# Mutations at the interface of a minibinder and a putative monooxygenase

The target is a putative monooxygenase.

Target sequence: MTYLLQVDFKMNGPFGDEMAEAFTDLAKSINEEDGFMWKVWTENPETNEAGGIYMFETKETAEKYLNMHSKRLSGFGVTDLNAKIFAINSKLTAINKGPIN

Starting binder sequence: SKLGRIVEMLPARLRKAMRDGDEEALKAAYERIKSEYEWWYANSTDPDDVPDIEYLKFLTRFSKVMLRRLRREDRRRRQ

Structure prediction before any mutation:
């Protein structure tokens, strides 16, 4: 059963192409994390928020990553991290063709 | 460990420089982070160092972008 990690936090930039440039090496390193399947990087420059939606193979690997990553983000000055881990409802997600595999 | 202290200290310096809008401090933080990354990448033989070395690589590029942003904002304020 796969697990979704959703994260958001306040960030006063960079956004867009600058976000891509600033975070490219982090994005590459995430591919090597245990149980990692995929991530959608999210941003909202109108509200100064950034984050991501991550899919992990297990709850344990999602929790492991969140614990490590929250410490990294605190190092950048992120103090308002909002993070949640959810199991996927496979039947409903399949109807809408969500990428759960 | 030596690397463990570095990966705690340098983000704090970077964060302070960014908060203060201090271009000289931000440049110094960038240059120090870059030099630490280069040294550890070339010299580490311990696989347990790899996550921290990758973190320094990320911080190098991140801090370079933040320095560029600060310089751009400073130019805009002077015009």
């Amino acid at each position: 059963m796969t697990y979704l990690l959703q994260v958001d936090f306040k960030m006063n930039g960079p956004f867009g192409d600058e976000m891509a440039e600033a975070f490219t090496d982090l994005a590459k390193s995430i591919n090597e994390e245990d149980g990692f399947m995929w991530k959608v990087w999210t941003e909202n420059p109108e509200t100064n928020e950034a984050g991501g939606i991550y899919m992990f193979e297990t709850k344990e690997t999602a929790e492991k990553y969140l614990n490590m990553h929250s410490k990294r983000l605190s190092g950048f000055g992120v103090t308002d991290l909002n993070a949640k881990i959810f199991a996927i409802n496979s039947k409903l997600t399949a109807i809408n063709k969500g990428p759960i595999n | 460990s030596k690397l463990g202290r570095i990966v705690e200290m340098l983000p704090a310096r970077l964060r302070k420089a960014m908060r203060d809008g201090d271009e000289e401090a931000l440049k110094a933080a960038y240059e120090r982070i870059k030099s630490e990354y280069e040294w550890w990448y070339a010299n580490s033989t311990d696989p347990d160092d790899v996550p921290d070395i990758e973190y320094l690589k990320f911080l190098t590029r991140f801090s370079k972008v933040m320095l560029r942003r600060l310089r751009r904002e400073d130019r805009r304020r002077r015009q």

All structures and binding effects described here are computed rather than measured, and may be mistaken.

## The hydrophobic patch and its acidic rim

The first design mutates the binder with Phe62→His and Met66→Val. In the starting binder, Phe62 rests against target Phe23 and Phe76, and Met66, also on helix 3, meets target Pro14. The pair is predicted to be a large loss for binding. No reliable bound arrangement emerges, possibly because a polar ring and a shorter side chain cover this nonpolar patch poorly. The starting binder remains the running best, and each design builds on it until another replaces it.

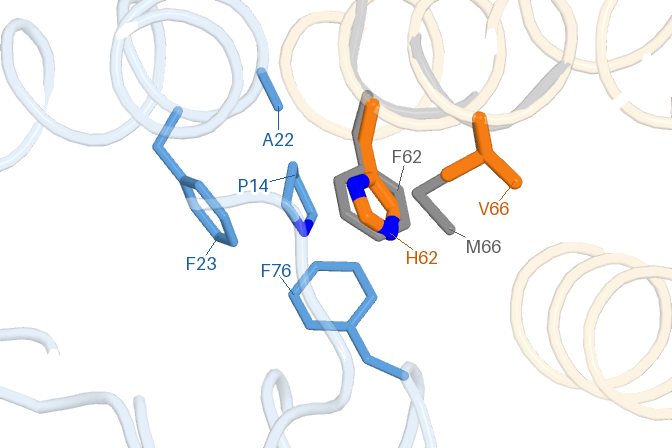
Phe62→His and Met66→Val are overlaid on the earlier pose near target Pro14, Phe23 and Phe76, with old side chains gray, new ones orange and target residues blue. These views use one predicted model apiece and draw its polar contacts as dashes; the description keeps to bonds found in a majority of the models.

The next design combines Arg15→Lys on helix 1 with Leu59→Met on helix 3. Arg15 hydrogen-bonds to the backbone of target Ser74 and Gly75 and touches Phe76 and Gly77, while Leu59 contacts target Phe76. The predicted call is reduced binding. Met59 reaches target Gly75 and Phe76, but Lys15 retains only Gly77. The lost hydrogen bonds are a plausible cause, since lysine has less reach and fewer donors than arginine.

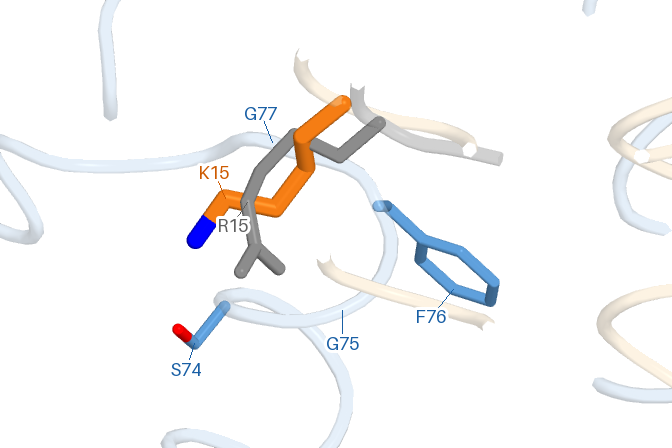
Arg15→Lys is shown with target Ser74, Gly75, Phe76 and Gly77.

Lys57→Leu and Arg68→His alter a lysine lying against target Asp25 and an arginine that forms salt bridges with target Glu18 and Glu21. In the model, the pair seems to hurt binding. Leu57 still touches Asp25, but His68 has no lasting contact, and binder Arg69 loses its own bridge to Glu18. Removing positive charge beside this acidic rim probably contributes.

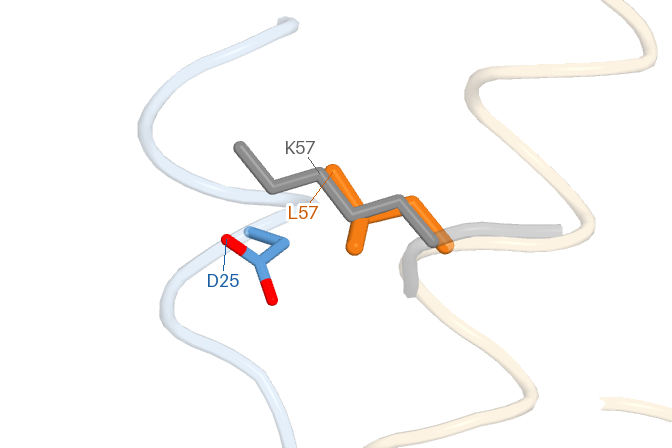
Lys57→Leu is shown beside target Asp25.

Val65→Met and Arg69→Leu also lie on helix 3. Val65 sits against target Glu21 and Ala22, while Arg69 hydrogen-bonds to the backbone of target Asn12, lies along Gly13 and Pro14, and pairs with Glu18. If the binder takes on both mutations, its engagement with the target is expected to be severely impaired. The complex cannot be placed with confidence. Leucine can supply none of the arginine's polar bonds, and methionine may crowd the space that valine fills.

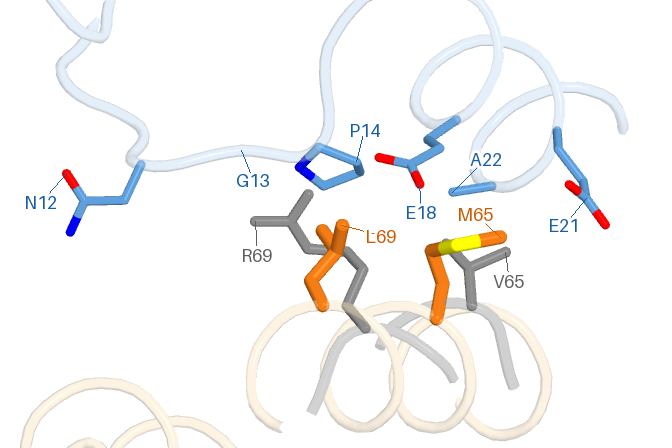
Arg69→Leu and Val65→Met are shown with target Asn12, Pro14, Glu18, Glu21 and Ala22.

Tyr55→Gly and Arg68→Leu replace a ring resting on target Arg72 and the arginine paired with target Glu18 and Glu21. Here the mutations sharply lower predicted binding. The model settles on no dependable pose. Likely contributors are the missing salt bridges, the missing ring and glycine's tendency to loosen a helix.

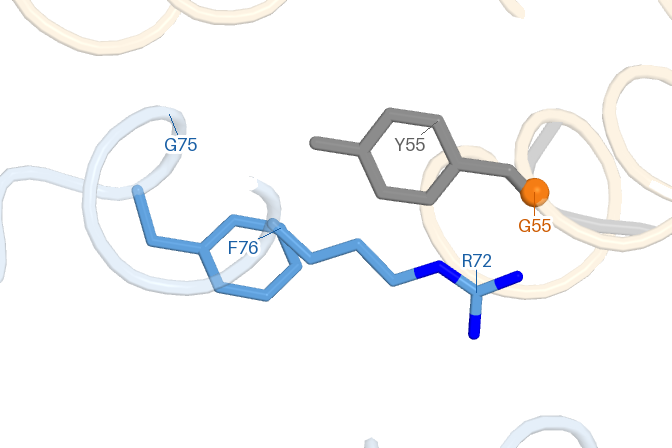
Tyr55→Gly is overlaid on the earlier pose near target Arg72, Gly75 and Phe76.

## The two ends of the helix 3 contact surface

Met9→Glu changes a helix 1 residue with no persistent target contact, and Tyr55→Leu replaces the ring on target Arg72. The combination is a computed loss for binding. Glu9 also stays clear of the target, Leu55 contacts target Phe76 instead of Arg72, and binder Arg69 loses its bridge to target Glu18. A flat ring may suit the target arginine better than leucine does, although the two mutations cannot be separated.

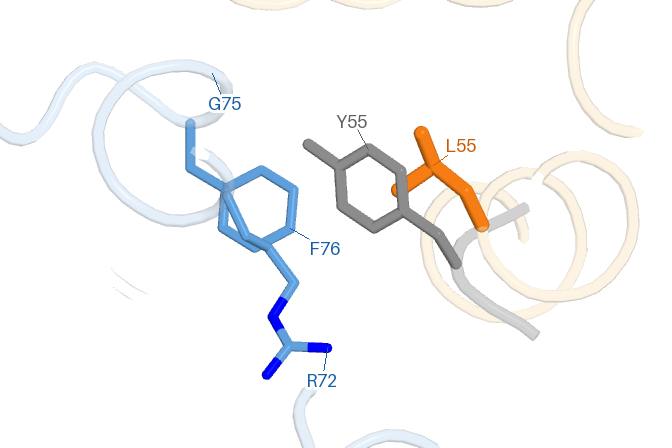
Tyr55→Leu is shown with target Arg72, Gly75 and Phe76.

Pro51→Asp and Tyr55→Trp both lie near target Arg72, which the proline grazes and the tyrosine leans on. The prediction is enhanced binding, and this design becomes the running best. Trp55 keeps the Arg72 contact and extends to target Leu26 and His69. Asp51 sits near the like-charged target Glu33, so the broader ring, or the removal of a helical proline, may outweigh some repulsion.

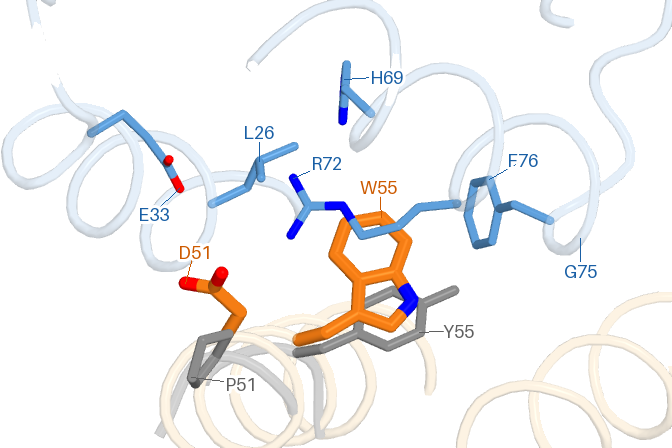
Tyr55→Trp and Pro51→Asp are shown with target Leu26, Glu33, His69 and Arg72.

At the other end of binder helix 3, Arg68→Lys and Arg72→Lys replace arginines that pair with target Glu18 and, for Arg68, with Glu21 as well. The exchange seems not to matter for modelled binding and is not carried forward. Lys68 holds only Glu21 and Lys72 disengages, while binder Trp55 and Arg61 gain contacts. Keeping the positive charge may soften the loss of individual bridges.

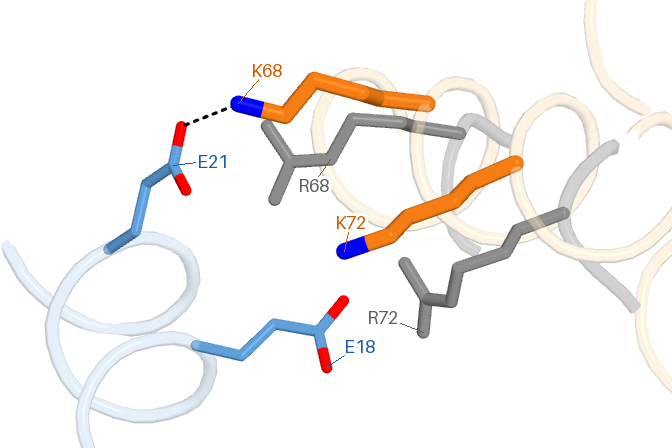
Binder Arg68→Lys and Arg72→Lys are shown with target Glu18 and Glu21.

## The centre of the interface

Phe58→Tyr and Arg68→Pro change a ring nestled among target Phe23, Leu26 and Phe76, and the arginine bridging target Glu18 and Glu21. With both in place, engagement is predicted to be greatly impaired. No trustworthy complex results. Proline probably distorts helix 3 as well as removing a charge, which leaves the effect of the tyrosine unknown.

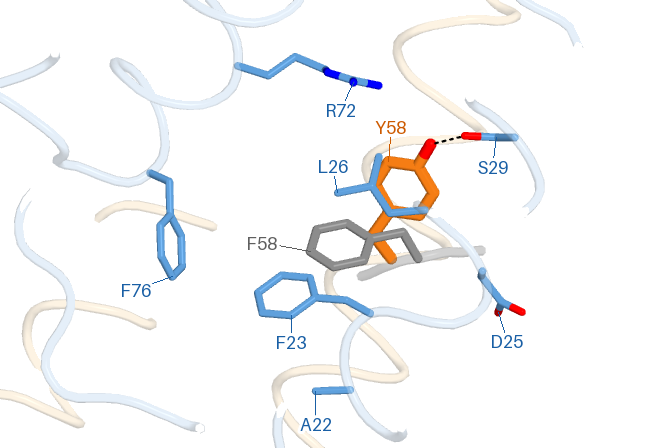
Phe58→Tyr is shown among target Phe23, Leu26, Ser29 and Phe76.

Phe58→Tyr, Leu59→Trp and Phe62→Met alter residues that all touch target Phe76, with both phenylalanines also meeting target Phe23. Here the mutations lower computed binding by a wide margin. The binder's placement becomes uncertain, perhaps because a bulky indole, an added hydroxyl and a lost ring together spoil the fit around Phe76.

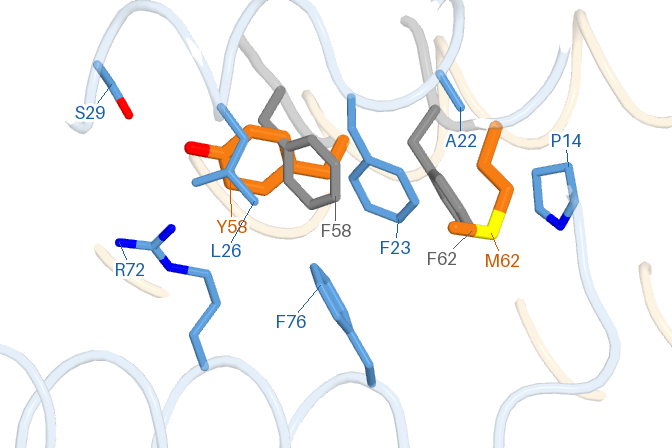
Phe58→Tyr and Phe62→Met are shown with target Phe23, Leu26 and Phe76.

Another design brings together Ala12→Gly, Phe58→Gln and Phe62→Tyr. Ala12 on helix 1 only brushes target Gly75. Both rings contact target Phe23 and Phe76, with Phe58 also on Leu26 and Phe62 on Ala22. The set is a predicted gain for binding, and all three mutations enter the running best. Gly12 makes no stable contact, Gln58 lies along target Asp25 and Leu26 and hydrogen-bonds to Ser29, and Tyr62 bonds to the backbone of target Phe76. Binder Asp52 also gains a salt bridge to target Arg72. Position 58 borders polar target residues, which may suit an amide, but no single mutation can be credited.

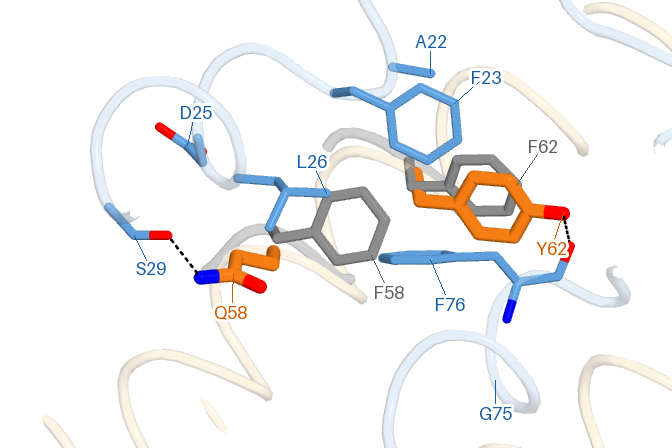
Phe62→Tyr and Phe58→Gln are shown with target Phe23, Asp25, Leu26, Ser29 and Phe76.

Trp55→Lys and Val65→Arg replace the indole, now against target Arg72, Gly75 and Phe76, and the valine on target Glu21 and Ala22. The predicted call is much weaker binding. No well-defined pose is found. Lysine may be repelled by target Arg72, and arginine may be too large for the close approach to Ala22, despite the acidic residues nearby.

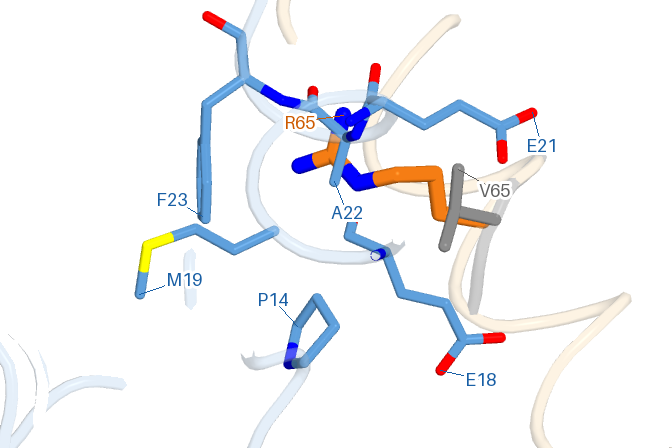
Val65→Arg is overlaid on the earlier pose near target Glu18, Glu21 and Ala22.

Trp55→Gln and Tyr62→Phe remove the same indole and the hydroxyl that bonds to the backbone of target Phe76. The pair seems to make little difference to predicted binding, so the running best stands. Gln55 has no steady partner and binder Asp52 loses its salt bridge, while Phe62 stays on target Phe23 and Phe76 and binder Pro11 gains target Gly75. The contacts do not readily explain why these losses are tolerated.

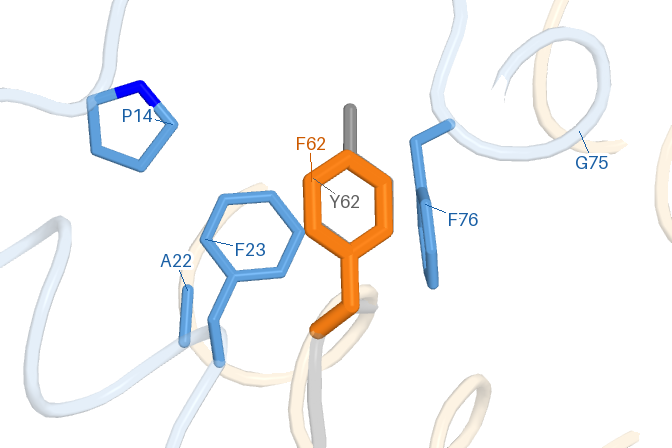
Tyr62→Phe is shown with target Pro14, Phe23 and Phe76.

Gln58→Glu, Tyr62→Lys and Arg69→Ile change the binder's partners for target Ser29, for Phe23 and Phe76, and for Asn12 and Glu18, respectively. If the binder adopts all three, its engagement is expected to suffer heavily. The model offers no reliable arrangement. Each change is a plausible cause, as they place an acid beside target Asp25, put a charge on the aromatic patch and remove a salt bridge.

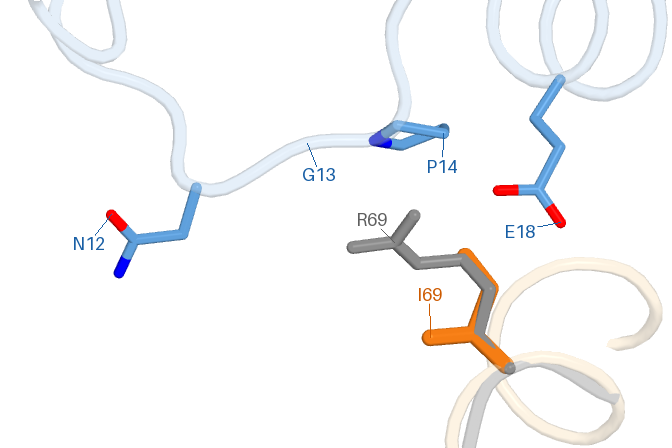
Arg69→Ile is overlaid on the earlier pose near target Asn12, Gly13, Pro14 and Glu18.

## Around target Asp25 and Ser29

Arg15→Asn, Gln58→Asn and Arg61→Ser each shorten a side chain. Arg15 bonds to the backbone of target Ser74 and Gln58 to target Ser29, while Arg61 stretches over target Glu21, Ala22 and Thr24 and forms a salt bridge with Asp25. Together they are a large predicted loss for binding. Yet all three replacements form hydrogen bonds with the target: Asn15 to the Phe76 backbone, Asn58 to Ser29 and the Leu26 backbone, and Ser61 to Asp25. These bonds apparently cannot replace the charge and reach of the longer residues.

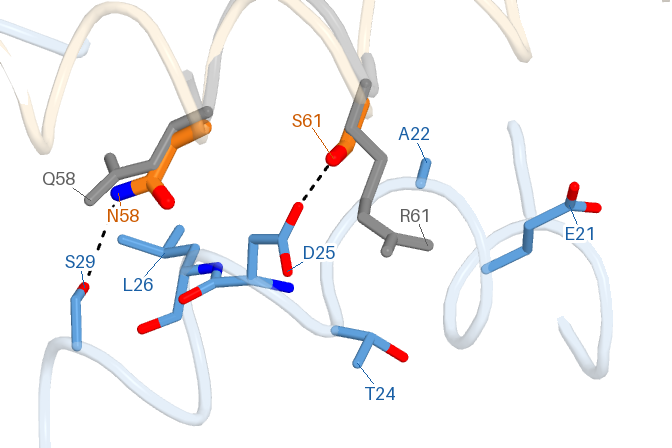
Gln58→Asn and Arg61→Ser are shown with target Glu21, Asp25, Leu26 and Ser29.

Lys57→Gln and Leu59→Val alter residues touching target Asp25 and Phe76, respectively. The pair is a loss for modelled binding. Both contacts persist, so they do not explain the result, though a lost charge near the aspartate or thinner coverage of the ring could contribute.

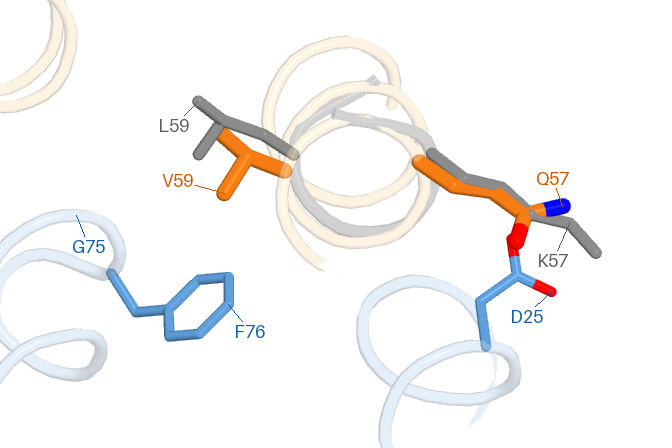
Leu59→Val and Lys57→Gln are shown with target Asp25, Gly75 and Phe76.

Glu54→Ile and Arg72→Gln change a binder glutamate resting on target Ser29 and the binder arginine paired with target Glu18. The prediction is reduced binding. Each new residue only skims the old partner. Since lysine at binder position 72 is tolerated without a salt bridge, the loss of charge may matter more than the bridge itself, and isoleucine may also suit its polar surroundings poorly.

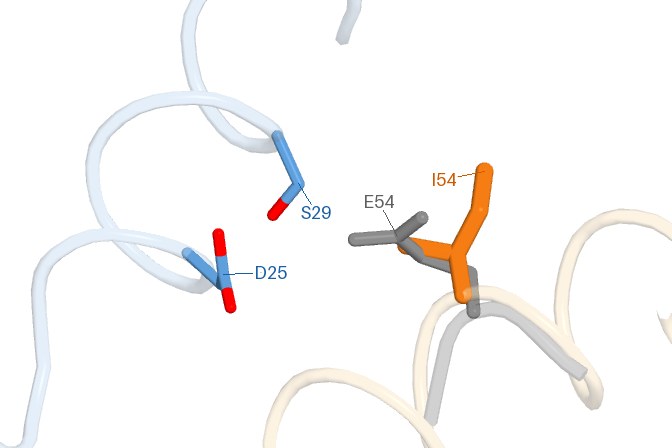
Glu54→Ile is shown with target Asp25 and Ser29.

## The target surface from Lys71 to Phe76

Trp55→Tyr and Tyr62→Phe restore two starting residues, replacing the indole on target Arg72, Gly75 and Phe76 and removing the hydroxyl bonded to the Phe76 backbone. In the model, the pair seems to help binding, and this design becomes the running best. Tyr55 lies against target Arg72 and Phe76 and hydrogen-bonds to the Arg72 backbone, while Phe62 keeps its aromatic contacts. The earlier neutral design with Gln55 and Phe62 differs only at position 55, which points to tyrosine's combination of ring and hydroxyl as the advantage.

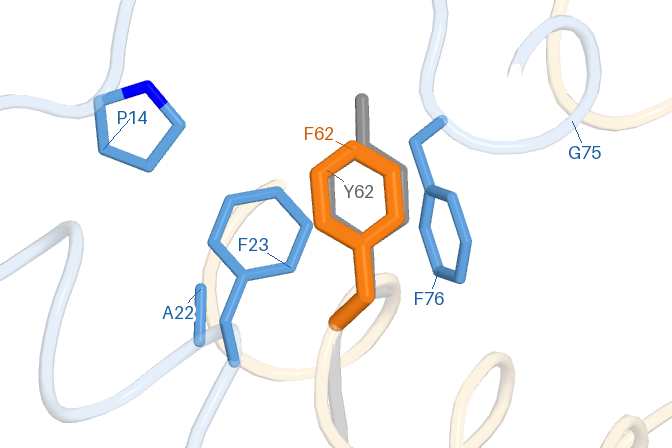
Tyr62→Phe is shown with target Ala22, Phe23 and Phe76.

Pro11→Lys, Glu54→Lys and Phe62→Tyr change a helix 1 proline that grazes target Gly75, the glutamate on target Ser29, and the ring on target Phe23 and Phe76. With these mutations, engagement is predicted to be preserved, and they are not carried forward. Lys11 hydrogen-bonds to target Ser74 and the Lys71 backbone, Lys54 pairs with target Glu32, and Tyr62 regains its backbone bond. The new polar contacts bring no evident benefit, perhaps because they merely replace bonds to water.

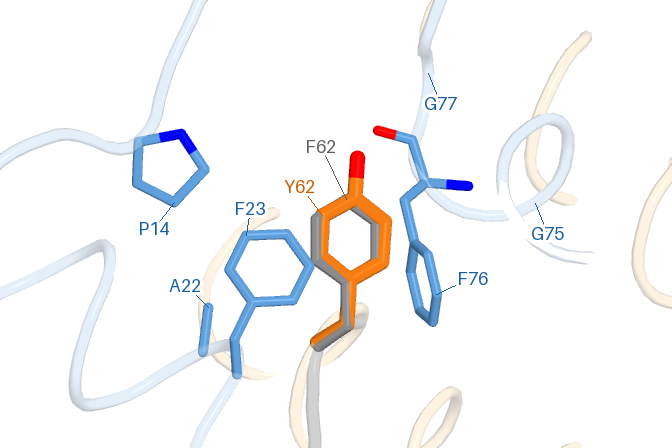
Phe62→Tyr is shown with target Phe23, Gly75, Phe76 and Gly77.

## The interface as a whole

The best design overall differs from the start by Ala12→Gly, Pro51→Asp and Phe58→Gln. It is predicted to bind far better than the starting binder, and its interface is modelled with confidence.

Final binder sequence: SKLGRIVEMLPGRLRKAMRDGDEEALKAAYERIKSEYEWWYANSTDPDDVDDIEYLKQLTRFSKVMLRRLRREDRRRRQ

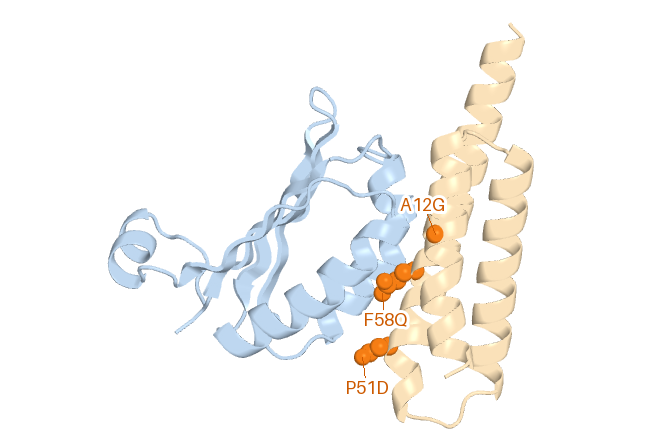
The final complex is shown with the target pale blue, the binder pale orange and the side chains that differ from the start as orange spheres.

The predictions favor a binder whose helix 3 presents a hydrophobic centre with polar and charged edges. Leu59 and either phenylalanine or tyrosine at position 62 cover the target's Phe23 and Phe76 patch, flanked by a compact Val65 on target Ala22 and Met66 on target Pro14. Tyrosine is favored at position 55 in the final setting, where it joins Asp51 and Asp52 around target Arg72, and Gln58 supplies a hydrogen bond to target Ser29.

They also favor long, positively charged side chains at binder positions 57, 61, 68, 69 and 72, facing target Glu18, Glu21 and Asp25, along with Arg15 on helix 1 reaching target Ser74. Because every design changes several residues, the cautions are inferences. They argue against stripping those positive charges, putting a charged or strongly polar residue at position 62, adding bulk at 59 or 65, and placing glycine or proline within the contact stretch of helix 3. Extra hydrogen bonds alone do not reliably improve predicted binding.